# Swapping side chains on a minibinder for a Croceicoccus enzyme

The surface covered by the binder was made mostly of β-strands, with arginines scattered among valines and a tryptophan. It belonged to the target, a putative gamma-glutamylcyclotransferase from Croceicoccus, possibly one domain of the full protein. The binder, 82 residues long, faced it with its second and third helices.

Target sequence: MLRHLFLYGTLQADTDTPMARWLAPKLRRAHRASLAGRLIAVASRGGYYPALMTVGDHRRVQGTLVQAALSPRDWRILDRYEGAEYRRERVWVRAPDGVVRADVYRWAGARPPGTVPIWHGDFPQWLAERGASPYRGS

Starting binder: MSPIEELIKIAKKYLKKLEEAMKENKTEEIVDVLEEFQEEISKLLDKNPNDDLEEMIEDFGDFIDKLLKEYFEKREKEEEQQ

A model of the two together, with the target as the first chain:
């Protein structure tokens, strides 16, 4: 079953992480898109990962809207990759074809320590600006 | 107020705002209304994780998507007539 999924972090193809490579063949279409929200970068030993903190704020988060052909097992793999601190939610996303309702992983836990705001809302661009590496997995 | 009663209140408020924005053909306001609604729903679920509440929210979201589809299809036809 095809579902719309909004990717804003390490699952995006241009981050070239192992999980992004695993996900790529399961995607049908990709378009640049955005949603209202606040984005932060979280430092870890293995690189940075982003967290969408607020949905519906005045700031924009830039990302990739895809159609995902995922099995129930694939969804469980994604949910485990994101972890218990993220909640998968349905949100309206602004895309070239209009407003599309899509799944997104939003941070639902306590604010992580040592975070940096991503004011322009584009995580891959933020990494490039800093010469930083994305979190690649365990 | 119960989480279900709170959901109904939020839904009524934002449906009214959405219909007003559609009547006035204010596409950016429509997006703003949806994004405000999303924020309120996200807060409600964070505070009250509940499968029945999630199902009701999904059903309301499907109804909103139908209204949006109808609105944008109408707008597209009007643009083609110019």
């Amino acid at each position: 079953m095809l579902r719309h999924l909004f990717l804003y972090g390490t699952l995006q193809a241009d981050t070239d992480t192992p999980m992004a490579r695993w996900l790529a063949p399961k995607l049908r279409r990709a378009h640049r898109a955005s949603l209202a929200g606040r984005l932060i970068a979280v430092a870890s030993r293995g690189g940075y990962y982003p967290a969408l903190m607020t949905v519906g704020d005045h700031r924009r988060v830039q990302g990739t809207l895809v159609q995902a052909a995922l099995s129930p097992r694939d969804w469980r793999i994604l949910d485990r990759y994101e972890g218990a601190e993220y909640r998968r939610e349905r949100v309206w996303v602004r895309a070239p074809d209009g407003v599309v309702r899509a799944d997104v992983y939003r941070w639902a836990g306590a604010r992580p320590p040592g975070t940096v705001p991503i004011w322009h809302g584009d995580f891959p661009q933020w990494l490039a600006e800093r010469g930083a590496s994305p979190y690649r997995g365990s | 107020m119960s989480p279900i009663e709170e959901l109904i209140k939020i839904a009524k408020k934002y449906l009214k705002k959405l219909e007003e924005a559609m009547k006035e053909n204010k596409t950016e306001e429509i997006v703003d209304v949806l994004e405000e609604f999303q924020e309120e729903i996200s807060k409600l679920l964070d505070k009250n994780p509940n499968d029945d509440l999630e199902e009701m929210i999904e059903d309301f979201g499907d109804f909103i998507d139908k209204l949006l589809k109808e609105y944008f299809e109408k707008r597209e036809k009007e643009e083609e007539q110019q």

Every structure and effect on binding here came from prediction, so each is a plausible estimate and none is a measurement. Each candidate was made from, and compared with, the parent sequence, meaning the best design up to that point.

## 1. D46G

The swap D46G, in helix 2, was predicted to diminish binding. The aspartate had formed salt bridges with target R87 and R106, despite lying near the like-charged target E89. Glycine kept no steady contact. Binder F72 gained packing against target G98 and V99, but this apparently could not make up for the lost charge pairing. Glycine also tends to destabilize helices.

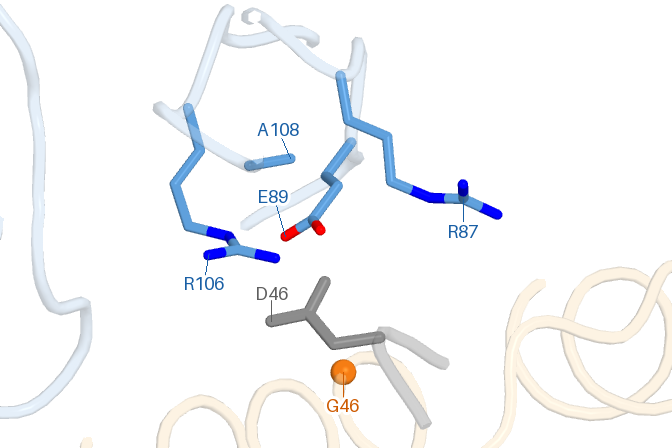
D46G near target R87, E89 and R106, with the old side chain in gray, the new in orange and target residues in blue. Only one of the repeated predictions is pictured each time, with dashes for its possible hydrogen bonds; the description keeps to bonds found in a majority of the models.

## 2. F37Q and D62S

With F37Q in helix 2 and D62S in helix 3, computed binding went down sharply, and the binder could not be placed reliably. F37 had packed against target W92, while D62 only grazed target R101. Trading an aromatic ring for a polar amide beside the tryptophan seemed the likelier cause, though the swaps were not separated.

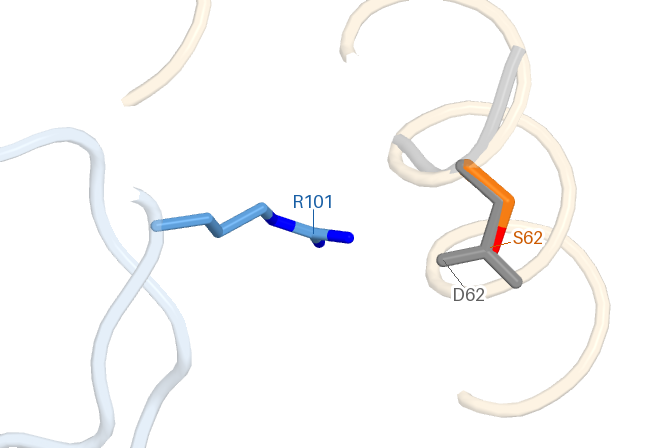
D62S near target R101, with the variant laid onto the parent's pose.

## 3. E39A and P49R

The candidate combining E39A in helix 2 with P49R in the following loop was expected to be a stronger binder. Alanine kept the glutamate's contact with target G56, so that contact did not require a long acidic side chain. Where proline had made no lasting contact, arginine lay against target R87, and binder V31 also reached target V99. Arginines can stack despite their shared charge, but neither swap could be credited alone. Both entered the parent sequence.

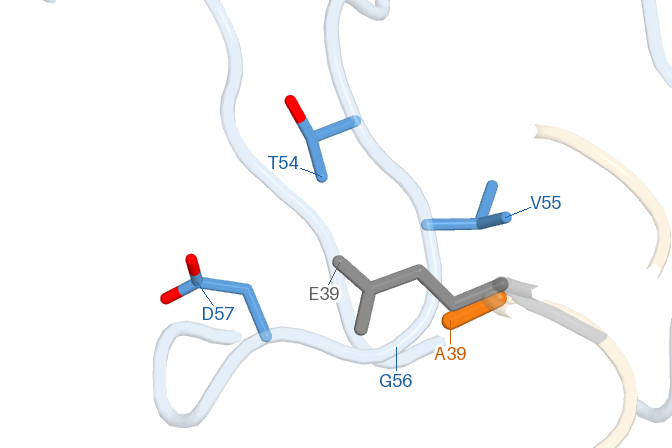
E39A beside target T54, V55, G56 and D57.

## 4. G61L

G61L, in helix 3, brought a large predicted loss. Glycine had scarcely reached target W92 and R101. Leucine packed against both, while binder V31 lost its contact with target V99. The added bulk may have wedged the helix away from its preferred position, at a cost that outweighed the new packing.

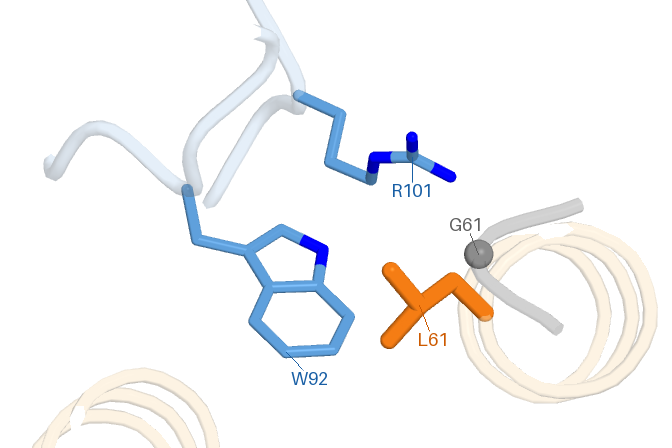
G61L next to target W92 and R101.

## 5. E58S

Computed binding stayed about level with E58S in helix 3. The glutamate's salt bridges to target R90 and R101 disappeared, and serine only brushed R101. Binder D65 formed a salt bridge with R101, which may have compensated. The swap was not kept.

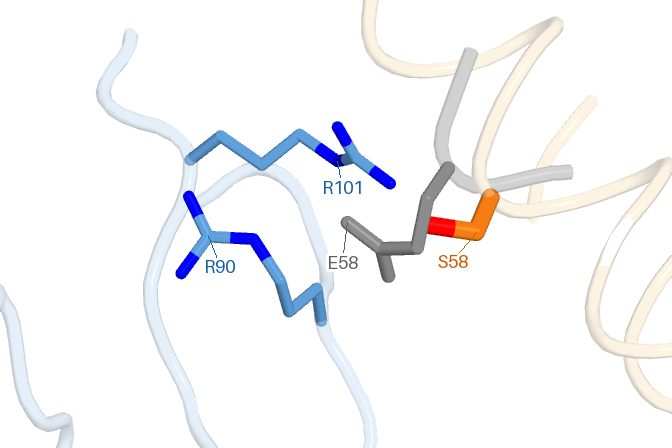
E58S near target R90 and R101.

## 6. L34V, E35D, F37N and L68F

Combining L34V, E35D and F37N in helix 2 with L68F in helix 3 was predicted to diminish binding greatly. No dependable complex emerged. In the parent, L34, F37 and L68 all packed against target W92, while E35 touched target A36 and paired with target R60. Reshaping so much of the tryptophan's hydrophobic surroundings plausibly spoiled the fit, but no single swap could be blamed.

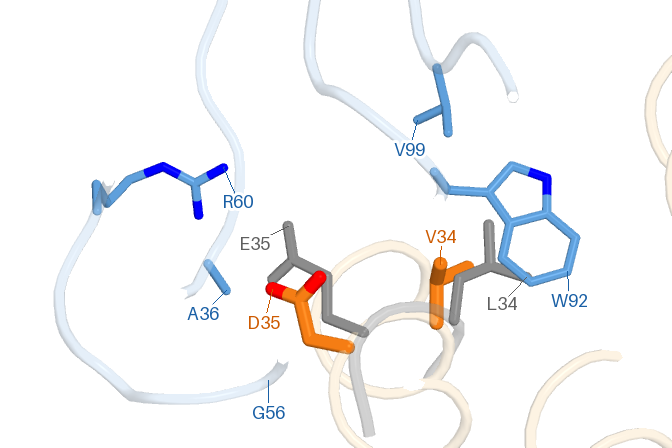
E35D and L34V, overlaid on the parent's pose, near target A36, R60, W92 and V99.

## 7. L34M, F37H, Q38L and L68W

The candidate carrying L34M, F37H and Q38L in helix 2 and L68W in helix 3 was expected to be a much weaker binder. Its position on the target was uncertain. All of the replaced residues had contacted target W92. Q38 had also packed against target V91 and hydrogen-bonded to the W92 backbone, which a leucine side chain cannot do. Either that loss or the altered packing could have been responsible.

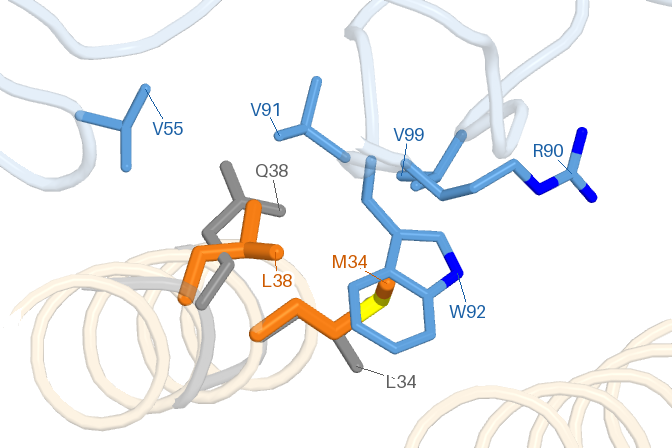
Q38L and L34M, overlaid on the parent's pose, near target V55, V91, W92 and V99.

## 8. E35Q, S42K, L45A and E58I

Computed binding fell steeply with E35Q, S42K and L45A in helix 2 plus E58I in helix 3, and no convincing pose remained. The glutamates had paired with target arginines, E35 with R60 and E58 with R90 and R101. S42 had lightly touched target V55 and R106, and L45 had no consistent contact. Removing acids while adding a lysine probably suited this arginine-rich surface poorly, although candidate 5 had tolerated losing the charge at 58.

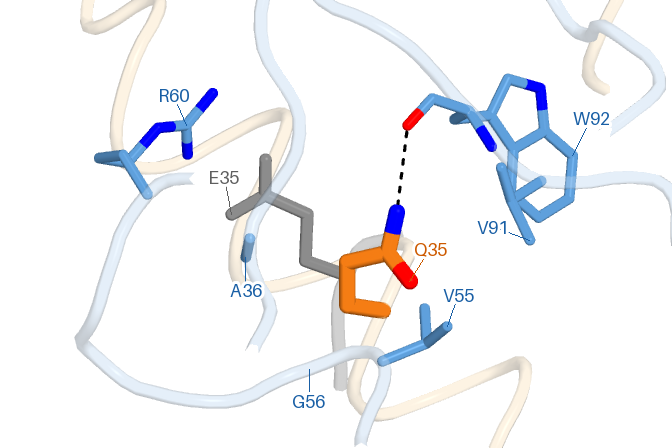
E35Q among target A36, V55, G56, R60, V91 and W92.

## 9. E28Q

E28Q, in helix 2, made little difference to predicted binding. The salt bridge with target R94 gave way to a glancing contact, and binder E58 gained packing against target R90. The charge at 28 appeared dispensable, and the parent sequence was retained.

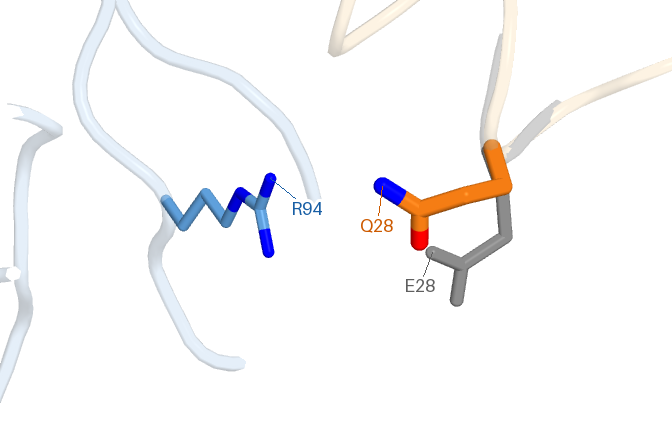
E28Q beside target R94.

## 10. L34K

The lone swap L34K, in helix 2, caused a large predicted loss. Leucine had packed against target W92, and with lysine the binder had no reliable placement. This isolated position 34 as sensitive, probably because a positive charge fitted badly in a hydrophobic cluster bordered by target arginines.

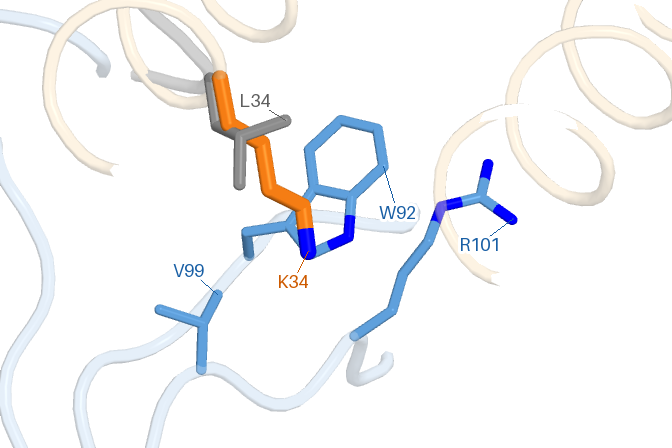
L34K, overlaid on the parent's pose, near target W92, V99 and R101.

## 11. F37Y, Q38P, S42R and I64L

Together, F37Y, Q38P and S42R in helix 2 and I64L in helix 3 were predicted to diminish binding severely. The binder's pose became indeterminate. F37, Q38 and I64 had all packed against target W92. Proline would remove the hydrogen bond from Q38 and could kink the helix, while arginine at 42 would bring positive charge toward target R106. The individual effects remained unknown.

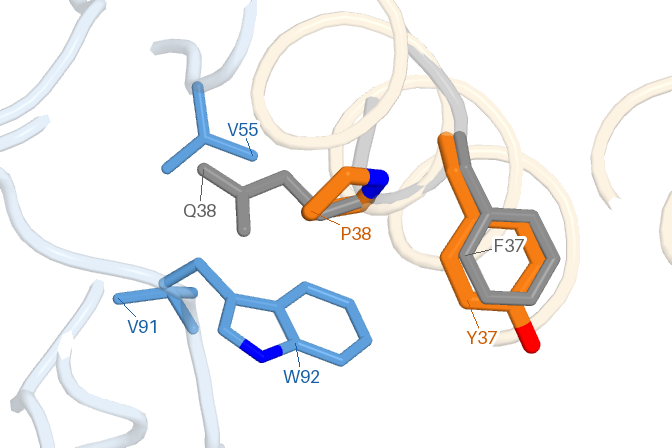
Q38P and F37Y, overlaid on the parent's pose, near target V55, V91 and W92.

## 12. E58R

Reversing a charge in helix 3 with E58R left computed binding essentially unchanged. In place of the salt bridges, arginine packed against target R90, and the residue made a backbone-mediated hydrogen bond with target R101. Binder E35 lost its packing on target A36. Like E58S, this suggested that position 58 did not need an acid. The swap was not carried forward.

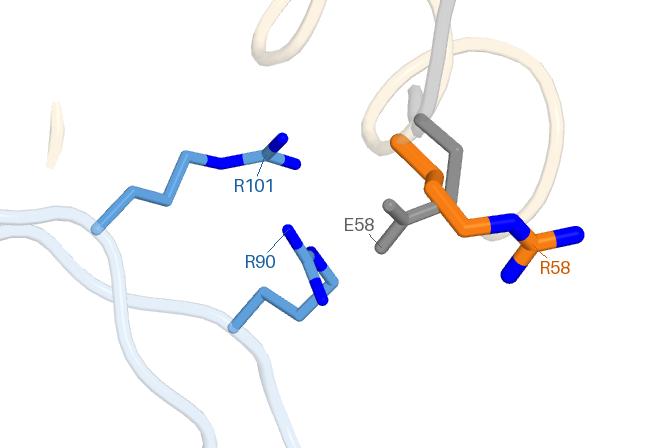
E58R next to target R90 and R101.

## 13. E28Q, F37Y, E58R and D62N

A large predicted loss followed from E28Q and F37Y in helix 2 combined with E58R and D62N in helix 3. No trustworthy pose was found. E28Q and E58R had each been neutral alone, which cast suspicion on the hydroxyl added at 37, beside target W92, or on the loss of the salt bridge from D62 to target R101. Removing several acids at once could also have cost more than removing any one.

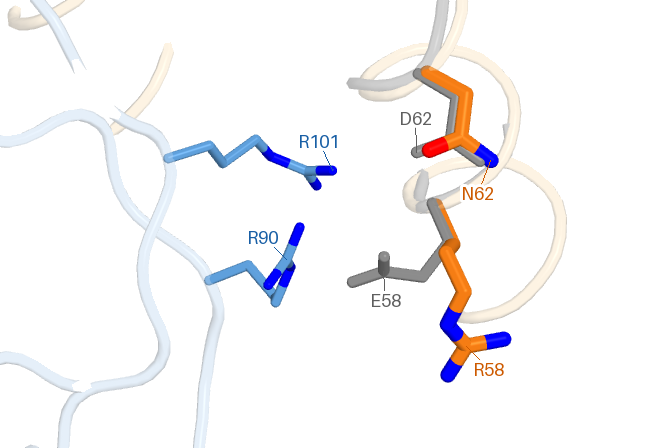
E58R and D62N, overlaid on the parent's pose, near target R90 and R101.

## 14. L34M, D46L, D65Y and L68F

With L34M and D46L in helix 2 and D65Y and L68F in helix 3, the candidate was expected to be a far weaker binder. It could not be positioned with confidence. D46 had paired with target R106, and D65 had hydrogen-bonded to target W92 while lying against target R101. Both leucines had packed on W92. Lost polar contacts and crowding by the new rings were both possible causes.

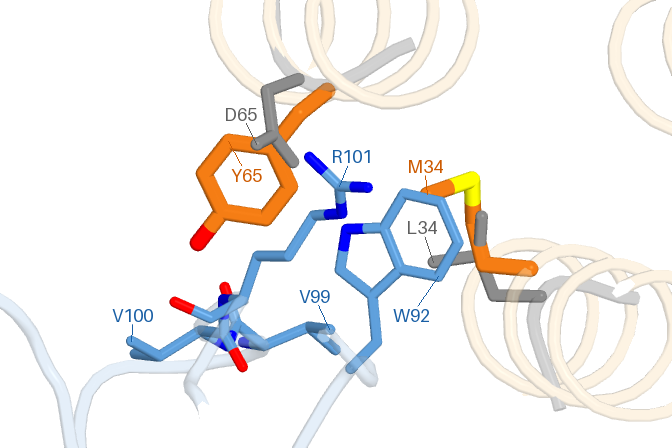
D65Y and L34M, overlaid on the parent's pose, near target W92, V99 and R101.

## 15. Q38N

Q38N, in helix 2, was predicted to boost binding greatly. Asparagine, one methylene shorter than glutamine, kept the hydrogen bond to the backbone of target W92 and the packing on target V91. Its other packing shifted from W92 to target V55. Elsewhere, binder D65 packed against W92 and E58 gained a backbone-mediated hydrogen bond with target R101, while A39 left target G56 and D46 neared target E89. The shorter amide may have let the helices settle more snugly against the strands. This candidate became the parent sequence.

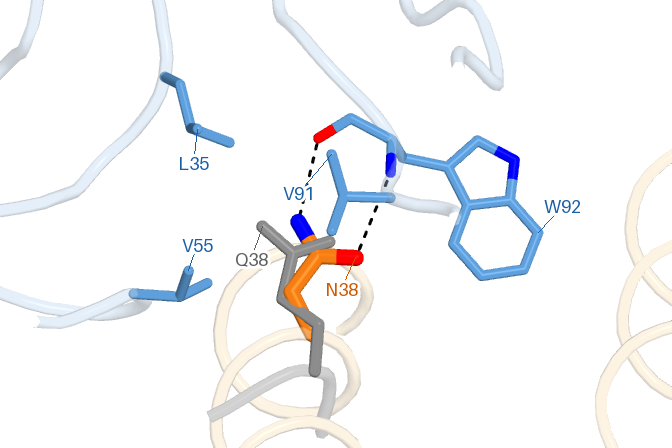
Q38N among target L35, V55, V91 and W92.

## 16. V31K, N48S, R49Y and G61S

Computed binding went down with V31K in helix 2, N48S and R49Y in the loop, and G61S in helix 3. K31 added target R94 to valine's contact with V99, and position 48 stayed out of contact. Y49 still packed on target R87 but lacked arginine's salt bridge with target E89. S61 hydrogen-bonded to target R101.

Around target W92, binder N38 gained packing, but F37 lost its packing and D65 its hydrogen bond. As with G61L, a side chain at 61 may have disturbed the fit, though the other swaps could equally have contributed.

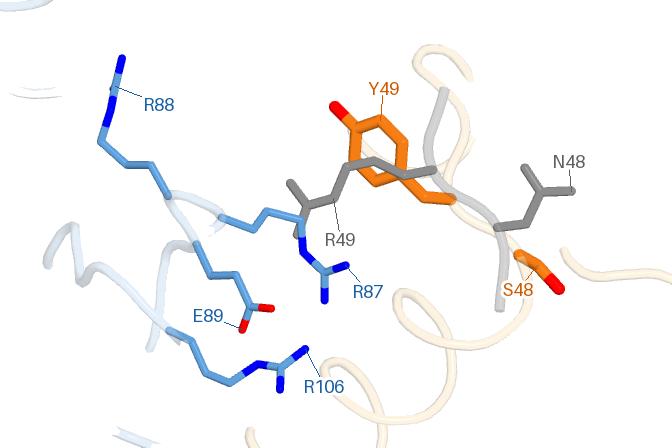
R49Y and N48S near target R87, R88, E89 and R106.

## 17. V31A

Predicted binding held roughly steady with V31A in helix 2. Valine had packed against target V99, whereas alanine only skimmed V99 and R94. Binder E35 gained packing on R94, and D46 no longer sat close to target E89. The valine's bulk seemed unnecessary, but the parent sequence stayed as it was.

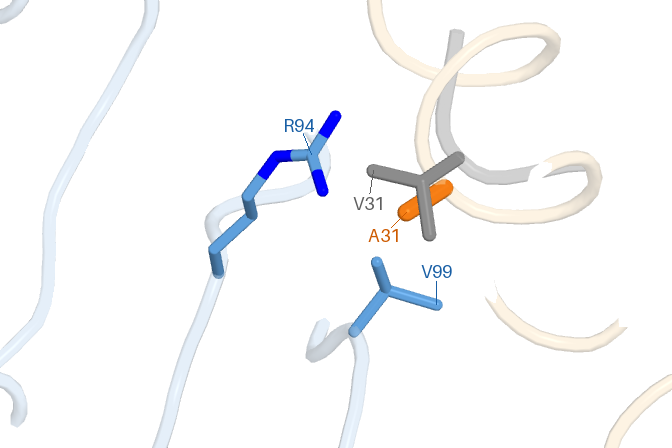
V31A near target R94 and V99.

## 18. E35V

E35V, in helix 2, produced a large predicted loss. Valine still packed on target A36 and also reached target G56, but the salt bridges with target R60 and R94 were gone. Binder E58 also lost its hydrogen bond with target R101. A negative charge between these arginines appeared to matter much more than extra packing.

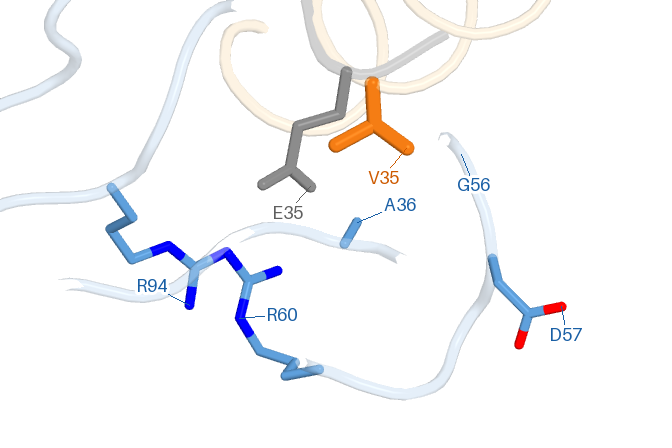
E35V among target A36, G56, D57, R60 and R94.

## 19. I30V, V31A, E35D and N48A

I30V, V31A and E35D in helix 2, together with N48A in the loop, gave a predicted gain. Aspartate kept the glutamate's packing on target A36 and its salt bridges with target R60 and R94. Position 31 moved its packing from target V99 to R94, while 30 and 48 had no steady target contact before or after. V31A had been neutral alone, and the contacts did not reveal the source of the gain. E35D was evidently tolerable here, so the loss in candidate 6 more likely arose from its other swaps. This candidate became the parent sequence.

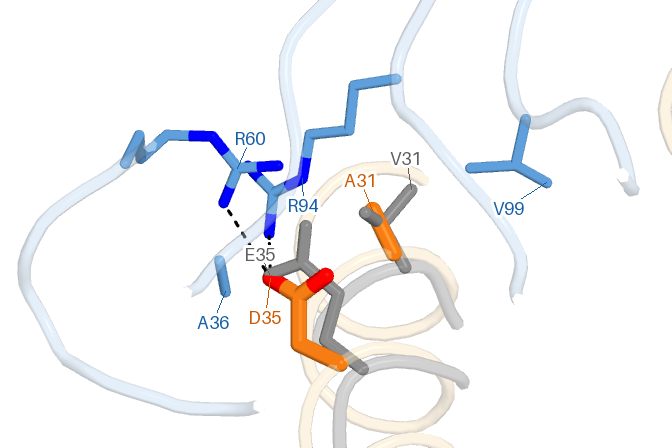
E35D and V31A near target A36, R60, R94 and V99.

## The resulting design

Candidate 19 was the best overall, with a confidently modelled interface and much stronger predicted binding than the start. It carried I30V, V31A, E35D, Q38N, E39A, N48A and P49R.

Final binder: MSPIEELIKIAKKYLKKLEEAMKENKTEEVADVLDEFNAEISKLLDKARNDDLEEMIEDFGDFIDKLLKEYFEKREKEEEQQ

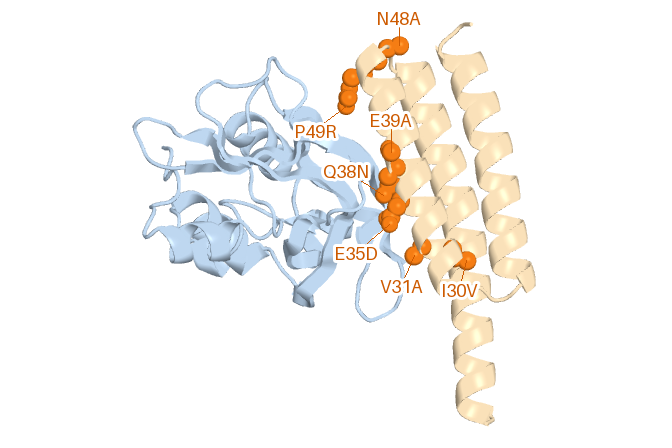
The whole final complex, with the target in pale blue, the binder in pale orange and side chains that differ from the start as orange spheres.

## What the predictions favored

The predictions favored a hydrophobic cradle for target W92, formed by binder L34, F37, I64 and L68, with D65 adding a hydrogen bond. Lysine at 34 was strongly disfavored. Every candidate that altered the other cradle residues also had far lower computed binding, although those swaps always came in groups. Beside the cradle, position 38 did best with the short amide of asparagine, bonded to the W92 backbone, and position 61 did best as glycine.

Around this core, the predictions favored acids at binder 35, facing target R60 and R94, and at 46, facing target R87 and R106. The acids at 28 and 58 could each be replaced with little effect, and alanine sufficed at 31 and 39. Arginine at 49, against target R87, arrived with a predicted gain but was never isolated. The changes to avoid, according to these predictions, were positive charge at 34, bulk at 61, loss of the acid at 35 or 46, and wholesale reshaping of the side chains around target W92.